Substitutions in a minibinder against a Thermoproteus endonuclease

An arginine stood at one end of the binding site on the target, a Uri superfamily endonuclease from Thermoproteus. It sat just beyond a largely hydrophobic strand, with helices supplying most of the remaining surface. All structures and binding effects described here were computed, and none was measured.

Target sequence: MSRPSYVVVFECPDASVDTGAKRFVLRRGLYAYVGSCGASCVKRITRHLRRPLKRHWHVDFLPCAPLLAVVFRLDEKELAQRLSARLEYVPRFGSSDDPRALSHLFRVQSLRELLDVISTPSVHYSR

Starting binder sequence: LAAARRRNRIVVIRIELPEDVTHEEYRRALGRALAEALEAYPRGTRVIFIFNFPIPPPRRRRQ

Predicted starting complex, target first:
Amino acid sequence: MSRPSYVVVFECPDASVDTGAKRFVLRRGLYAYVGSCGASCVKRITRHLRRPLKRHWHVDFLPCAPLLAVVFRLDEKELAQRLSARLEYVPRFGSSDDPRALSHLFRVQSLRELLDVISTPSVHYSR
Amino acid sequence: LAAARRRNRIVVIRIELPEDVTHEEYRRALGRALAEALEAYPRGTRVIFIFNFPIPPPRRRRQ
Repeated sequence: MSRPSYVVVFECPDASVDTGAKRFVLRRGLYAYVGSCGASCVKRITRHLRRPLKRHWHVDFLPCAPLLAVVFRLDEKELAQRLSARLEYVPRFGSSDDPRALSHLFRVQSLRELLDVISTPSVHYSR
Repeated sequence: LAAARRRNRIVVIRIELPEDVTHEEYRRALGRALAEALEAYPRGTRVIFIFNFPIPPPRRRRQ
């Protein structure tokens, strides 16, 4: 079963985000949060676009304004790999369940940069 | 922000593109959809774009 991935774009202030167990530093700017969804991406993403009453994931703690979201028919690991190869990232953000992941939160200069990185075909990847 | 905007309308826009769409065509489609949404909906509306296209193909099939 192919599992879609998504990006939620946030506009963030300069801030320190404390989740209790970890602290993250944000610089003012645009950020892209990467996730995946199952049967309904709309429900999952809607939770990110609203202020949840309970905070379960690191993304729930962001003091940021959501701007938009984009769903892709692309594997989440491939999406995160494309972003981490070319974008500044917030170390270990959203990766507590997978300590091998570098991050699920990336800083971008613009939506254009984000789209270029996501949509540029990989020439060759070997790991 | 107004309470009605805090309740926050969420609009889902599905964008269907051919599988052979180029990187530029993909980016233009997203940019156009964003511009249209900003004109069509009140401020504070949050938009979810759903693309059926997983990865732009190579620019040309290779010749």

The 63-residue binder paired its second strand with the target's strand, through backbone hydrogen bonds from its V47, F49 and F51 to target A69 and V71. Its first strand lay against the target helix running from V42 to R50, and its own helix reached target L115, D116 and S119. Each trial made one substitution in the baseline, meaning the best design up to that point.

Trial 1, F53→Q in the loop after the binder's second strand, was predicted to improve binding greatly. The phenylalanine had only grazed target R73, and the glutamine did the same. Elsewhere, binder Y26, R27 and I48 lost their packing against target F72, D116 and A69, respectively, so the contacts did not explain the gain. Possibly a polar side chain suited a position where an aromatic ring found little to cover. Q53 became part of the baseline.

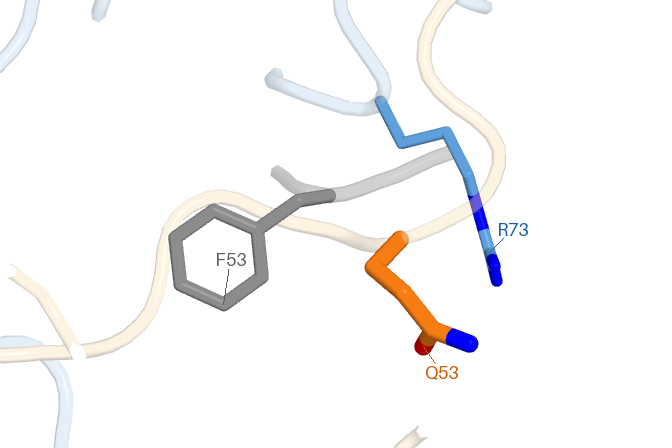
F53→Q beside target R73, with the old side chain in gray, the new one in orange and target residues in blue. The close-ups each come from a single predicted structure, whose polar contacts are dashed; the discussion ignores those that don't recur across predictions.

Trial 2 placed P54→Y one step further along the loop and was predicted to impair binding. Proline and tyrosine both rested against target R73, leaving no lost contact to blame. Proline restricts the backbone, and the loop may have held its shape less well without it. The baseline kept P54.

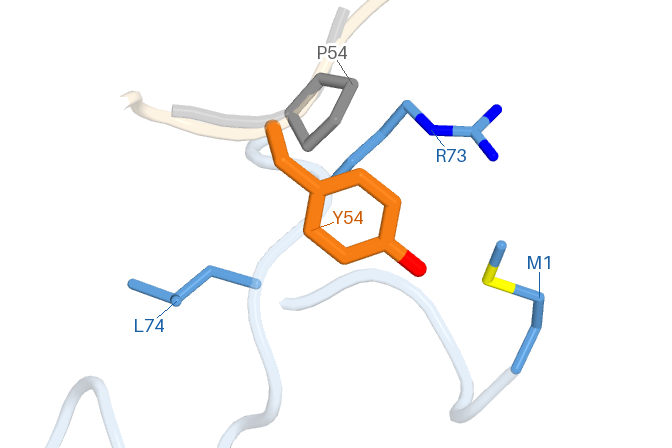
P54→Y with target M1, R73 and L74.

In trial 3, I48→Y in the second strand was predicted to impair binding severely. The isoleucine had nestled against target V42, I45 and L49, a hydrophobic patch on one helix. The tyrosine variant could not be placed reliably on the target, so its contacts were unknown. A rigid ring with a polar tip may have been too much to fit beside the paired strands, and I48 stayed.

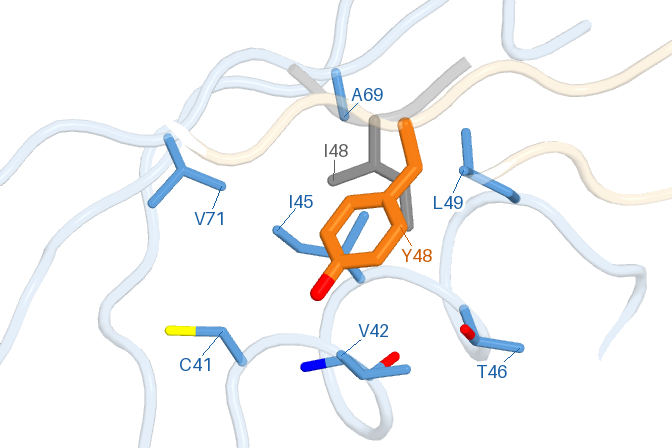
I48→Y with target residues including V42, I45, L49, A69 and V71.

R46→E, near the start of the same strand, was predicted in trial 4 to impair binding greatly. The arginine had lain against target L49 and P66 and made a hydrogen bond to the backbone of P66. No dependable pose emerged with glutamate. Being shorter and unable to donate a hydrogen bond to a backbone carbonyl, it probably could not take over the arginine's role. R46 was retained.

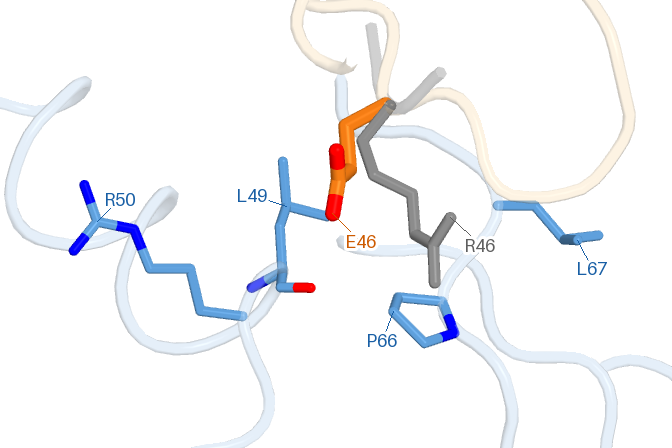
R46→E with target L49, R50, P66 and L67, the variant overlaid on the earlier design's pose.

Trial 5 returned to the loop with I55→E, which was predicted to impair binding sharply. The isoleucine had lightly brushed target F72, R73, L74, R82, I118 and S119, whereas glutamate made no lasting contact. Despite the two arginines, much of that surface was hydrophobic, and it probably offered a carboxylate little in exchange for leaving water. The substitution was dropped.

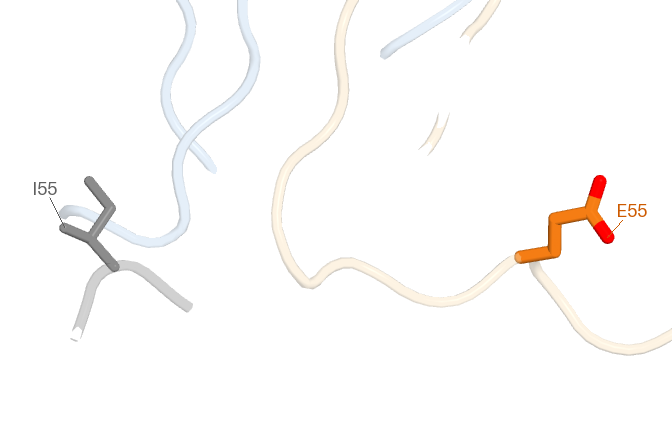
I55→E, with the old binder overlaid on the new pose.

At the same position, I55→F in trial 6 was predicted to impair binding, though less than glutamate had. The ring settled against target F72 and S119, replacing the isoleucine's light, scattered touches. Firmer packing did not account for a poorer result, but the two trials together suggested that both hydrophobicity and shape mattered here. I55 remained.

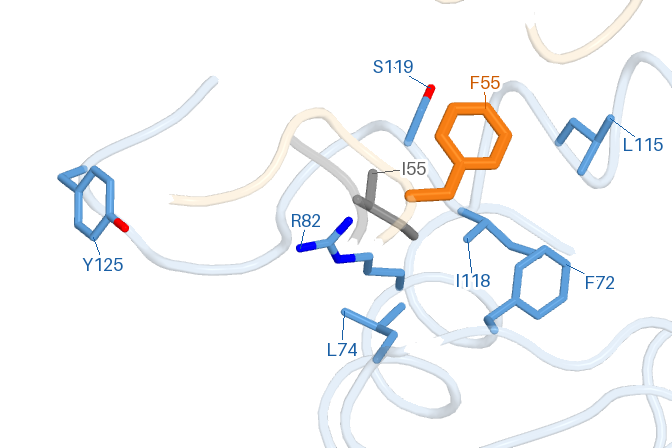
I55→F with target residues including F72, L74, I118 and S119.

Trial 7, L30→G in the binder's helix, left predicted binding about the same. Leucine had packed against target V70 and L115, while glycine only skimmed L115. Binder L34 gained a contact with target L111, which may have made up for the missing side chain. With no advantage to the change, the baseline kept L30.

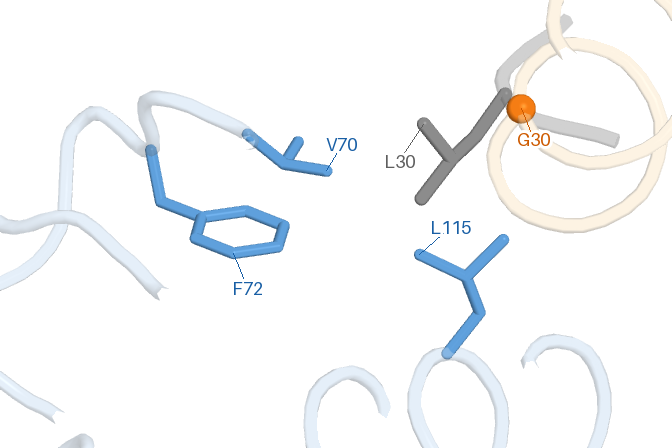
L30→G with target V70, F72 and L115.

One helical turn earlier, R27→L was predicted in trial 8 to impair binding strongly. The arginine had formed a salt bridge with target D116 and leaned on target S119. Leucine met target L115 instead, and binder H23 also lost its packing against S119. A hydrophobic side chain may have been a poor match for this polar edge of the site, and it was not carried forward.

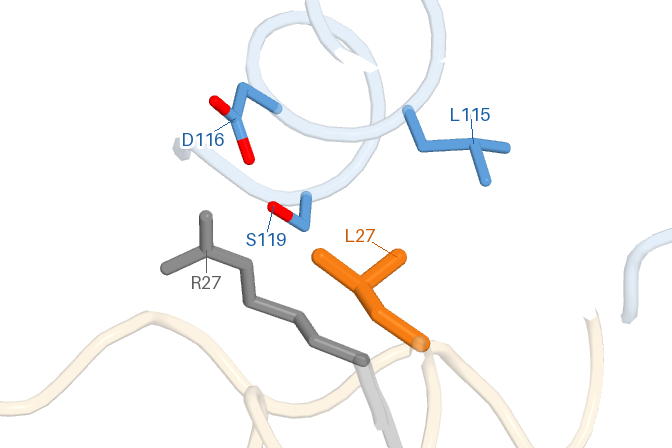
R27→L with target L115, D116 and S119.

Trial 9 made R27→D, with little predicted effect on binding. The aspartate gave up the salt bridge and made only glancing contact with target L115 and S119, while binder I48 regained packing against target A69. Loss of the salt bridge alone was therefore unlikely to explain the leucine result. The position seemed to accept a polar residue of either charge. R27 stayed in the baseline.

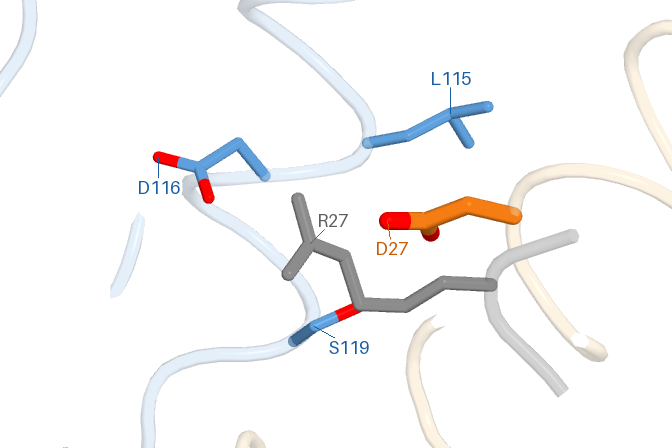
R27→D with target L115, D116 and S119.

In trial 10, N52→Y, just past the second strand, was predicted to impair binding by a wide margin. The backbone hydrogen bond with target R73 survived, and binder L30 gained packing against target F72, so the contacts gave no clear cause. Asparagine readily adopts turn conformations that a bulky aromatic residue favors less, which may have mattered where strand became loop. The tyrosine was set aside.

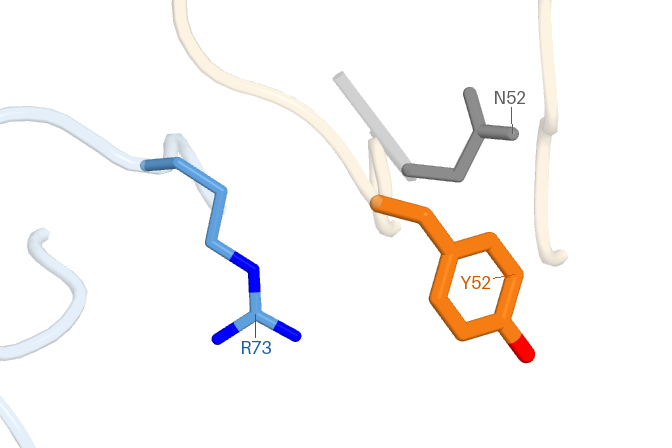
N52→Y beside target R73.

Predicted binding hardly moved with N52→D in trial 11. The backbone hydrogen bond with target R73 gave way to a faint touch, while binder L30 and L38 picked up contacts with target F72 and L111, respectively. Aspartate resembles asparagine in size and backbone preferences, consistent with a position suited to small polar residues. Its charge brought no evident benefit beside the arginine, and N52 was kept.

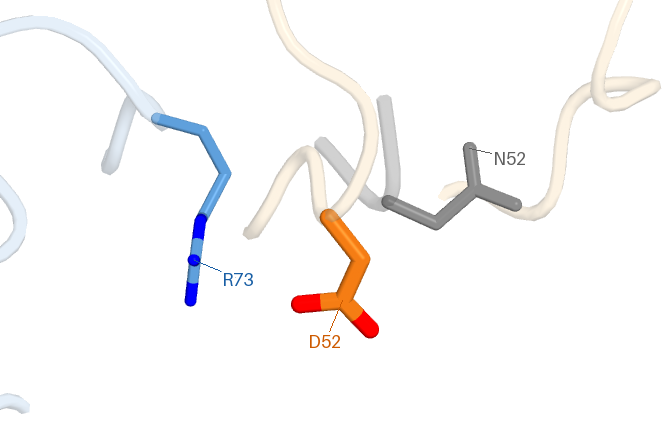
N52→D beside target R73.

Trial 12, Q53→D, was predicted to impair binding greatly. Glutamine's slight contact with target R73 disappeared, and neighboring binder P54 also came away from that arginine. Binder Y26 and I48 regained packing against target F72 and A69, respectively, without rescuing the design. The short, charged side chain may have shifted the loop, and Q53 remained.

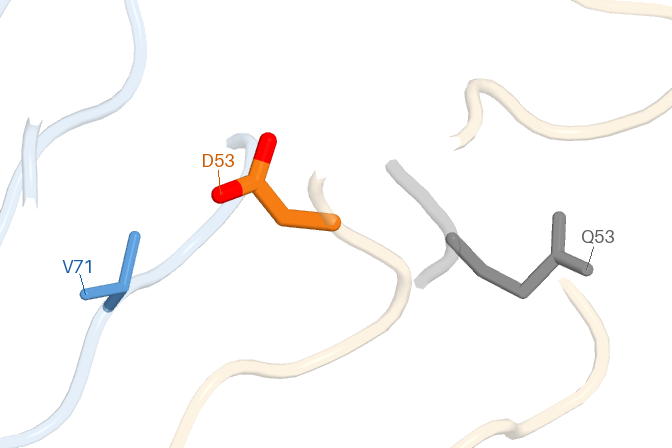
Q53→D with target V71, the old binder overlaid on the new pose.

P54→L, in trial 13, was predicted to impair binding severely. Leucine lay against target R73 as proline had, and binder Y26 gained contact with target F72. As with tyrosine, keeping the contact was not enough, which again suggested a role for proline's constrained backbone. The baseline was unchanged.

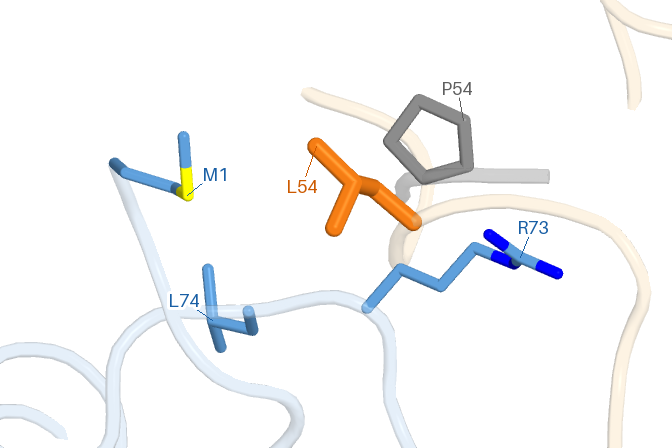
P54→L with target M1, R73 and L74.

Trial 14 put A37→G in the binder's helix and was predicted to improve binding. Alanine had made no persistent contact, whereas glycine came just within reach of target L67 and L68. Binder N8 gained a hydrogen bond to the backbone of target L49, and binder L30 and L38 gained packing against target F72 and L111. In exchange, binder I10, L34 and R46 lost packing against target T46, L68 and P66, respectively. Removing the methyl group may have let the helix settle differently, although no single contact could be credited. G37 joined Q53 in the baseline.

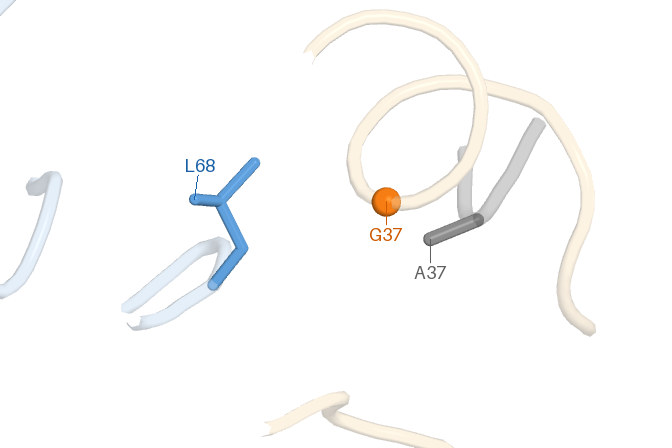
A37→G with target L68, the old binder overlaid on the new pose.

In trial 15, R7→S in the loop before the first strand made no appreciable difference to predicted binding. The arginine had pressed against target R50, bringing two positive charges close together. Serine had no stable contact, and binder N8 lost its hydrogen bond to the backbone of target L49. Relief of the repulsion may have roughly balanced these losses. R7 was retained.

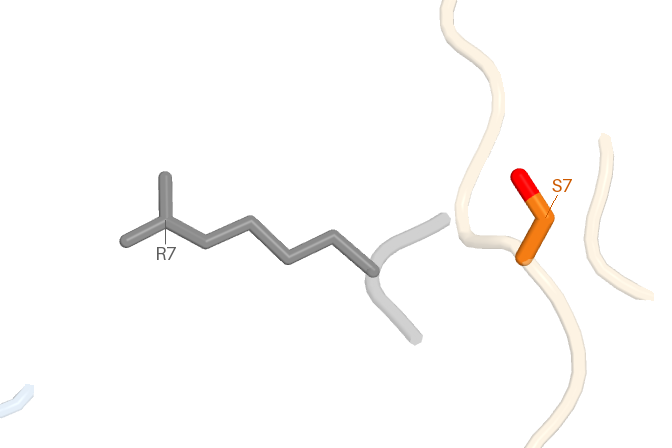
R7→S, with the old binder overlaid on the new pose.

Trial 16, P42→E at the far end of the binder's helix, was predicted to improve binding. Neither residue held a contact with the target, so the effect was presumably indirect, perhaps through a change in how the helix led into the second strand. Binder Y41 gained packing against target L67, and binder R46 moved from L67 to target P66. Binder N8 lost a backbone hydrogen bond with target R50, and binder I48 parted from target V42. E42 was carried forward.

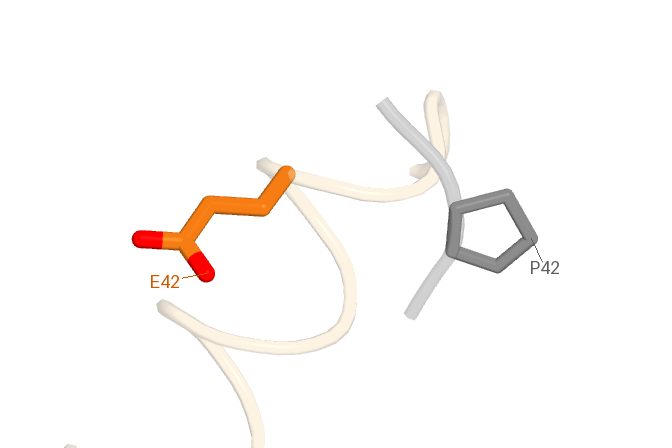
P42→E, with the old binder overlaid on the new pose.

Q53→W was predicted to impair binding in trial 17. For all its size, tryptophan only brushed target R73, as glutamine had, while binder I55 shifted its packing from target F72 to S119. Taken with phenylalanine and aspartate, the result suggested that this position favored a neutral polar side chain over a ring or a short acid. Q53 stayed.

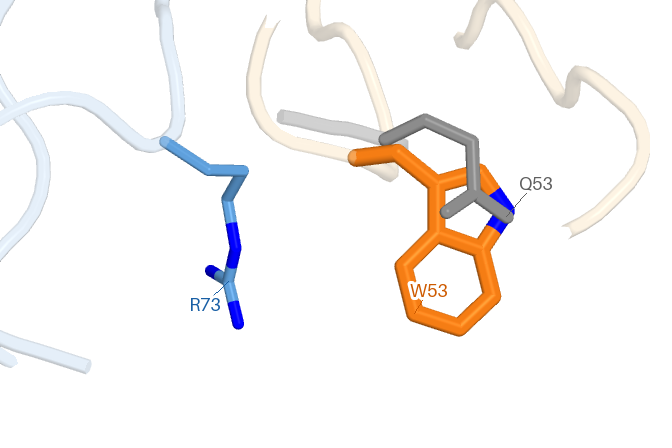
Q53→W beside target R73.

Trial 18, I48→M, left predicted binding essentially unchanged. Methionine kept the contacts with target I45 and L49 and added target V42, A69 and V71. However, binder V12 lost its packing against V42, and binder R46 exchanged packing against L49 for a hydrogen bond to its backbone. A flexible hydrophobic chain apparently fitted where tyrosine had not, though perhaps at its neighbors' expense. The baseline kept I48.

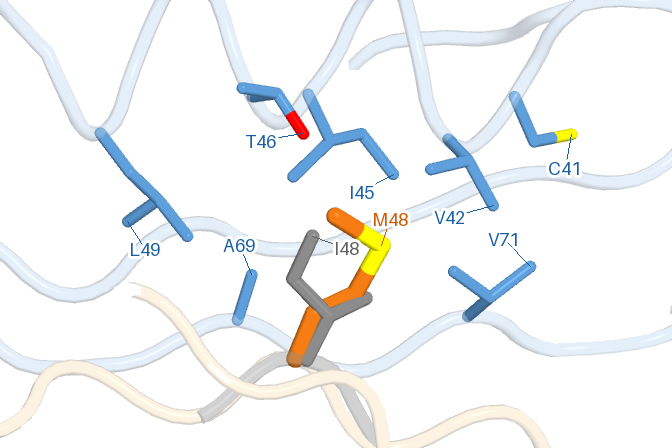
I48→M with target residues including V42, I45, L49, A69 and V71.

With P58→V in trial 19, toward the binder's tail, predicted binding stayed much as it was. Proline had rested against target P121, while valine found no regular partner, and binder I55 lost its packing against target F72. These outlying contacts appeared to be dispensable. The substitution was not kept.

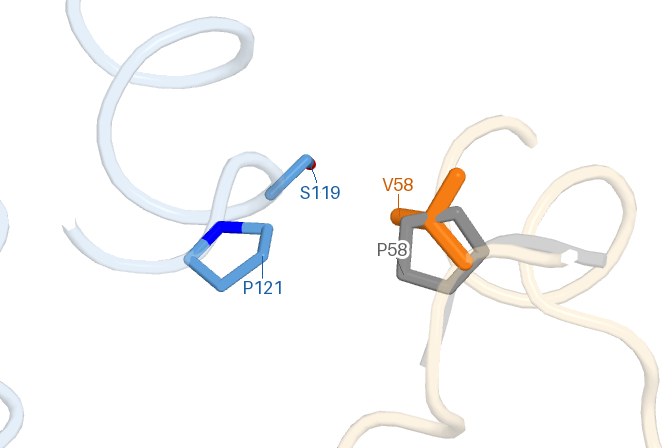
P58→V with target S119 and P121.

The best design combined F53→Q, A37→G and P42→E. Together they were predicted to improve binding greatly over the start, and the interface was modelled with confidence.

Final binder sequence: LAAARRRNRIVVIRIELPEDVTHEEYRRALGRALAEGLEAYERGTRVIFIFNQPIPPPRRRRQ

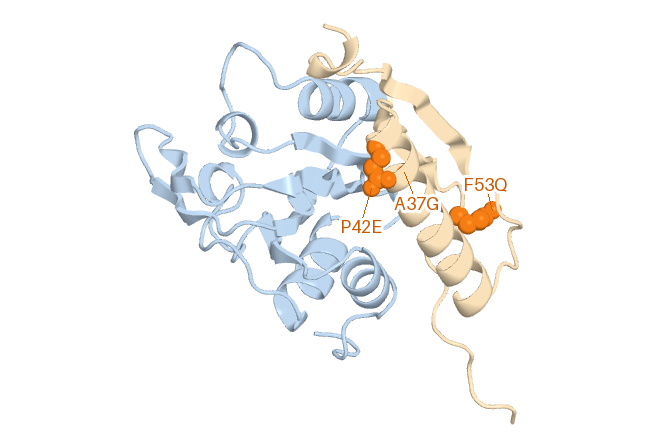
The whole final complex, with the target in pale blue, the binder in pale orange and the side chains that differ from the start as orange spheres.

The favored design rested on a strand whose V47, F49 and F51 paired with the backbone of target A69 and V71, although those binder residues were never varied. Along that strand, the predictions favored arginine at binder position 46, against target L49 and P66, and isoleucine or methionine at 48, against target I45 and L49. Glutamate at 46 and tyrosine at 48 were changes to avoid. The binder's helix covered target F72, L115, L111 and L67 with L30, L34, L38 and Y41, though the side chain at 30 could be spared. In that helix, the predictions preferred glycine at 37, glutamate at 42, and either arginine or aspartate over leucine at 27.

The binder loop beside target R73 was sensitive despite its light contacts. There the predictions favored a small polar residue at 52, glutamine at 53, proline at 54 and isoleucine at 55. They disfavored the aromatic residues tried at all four positions, leucine at 54, and acidic residues at 53 and 55, even with the target's positive charge close by.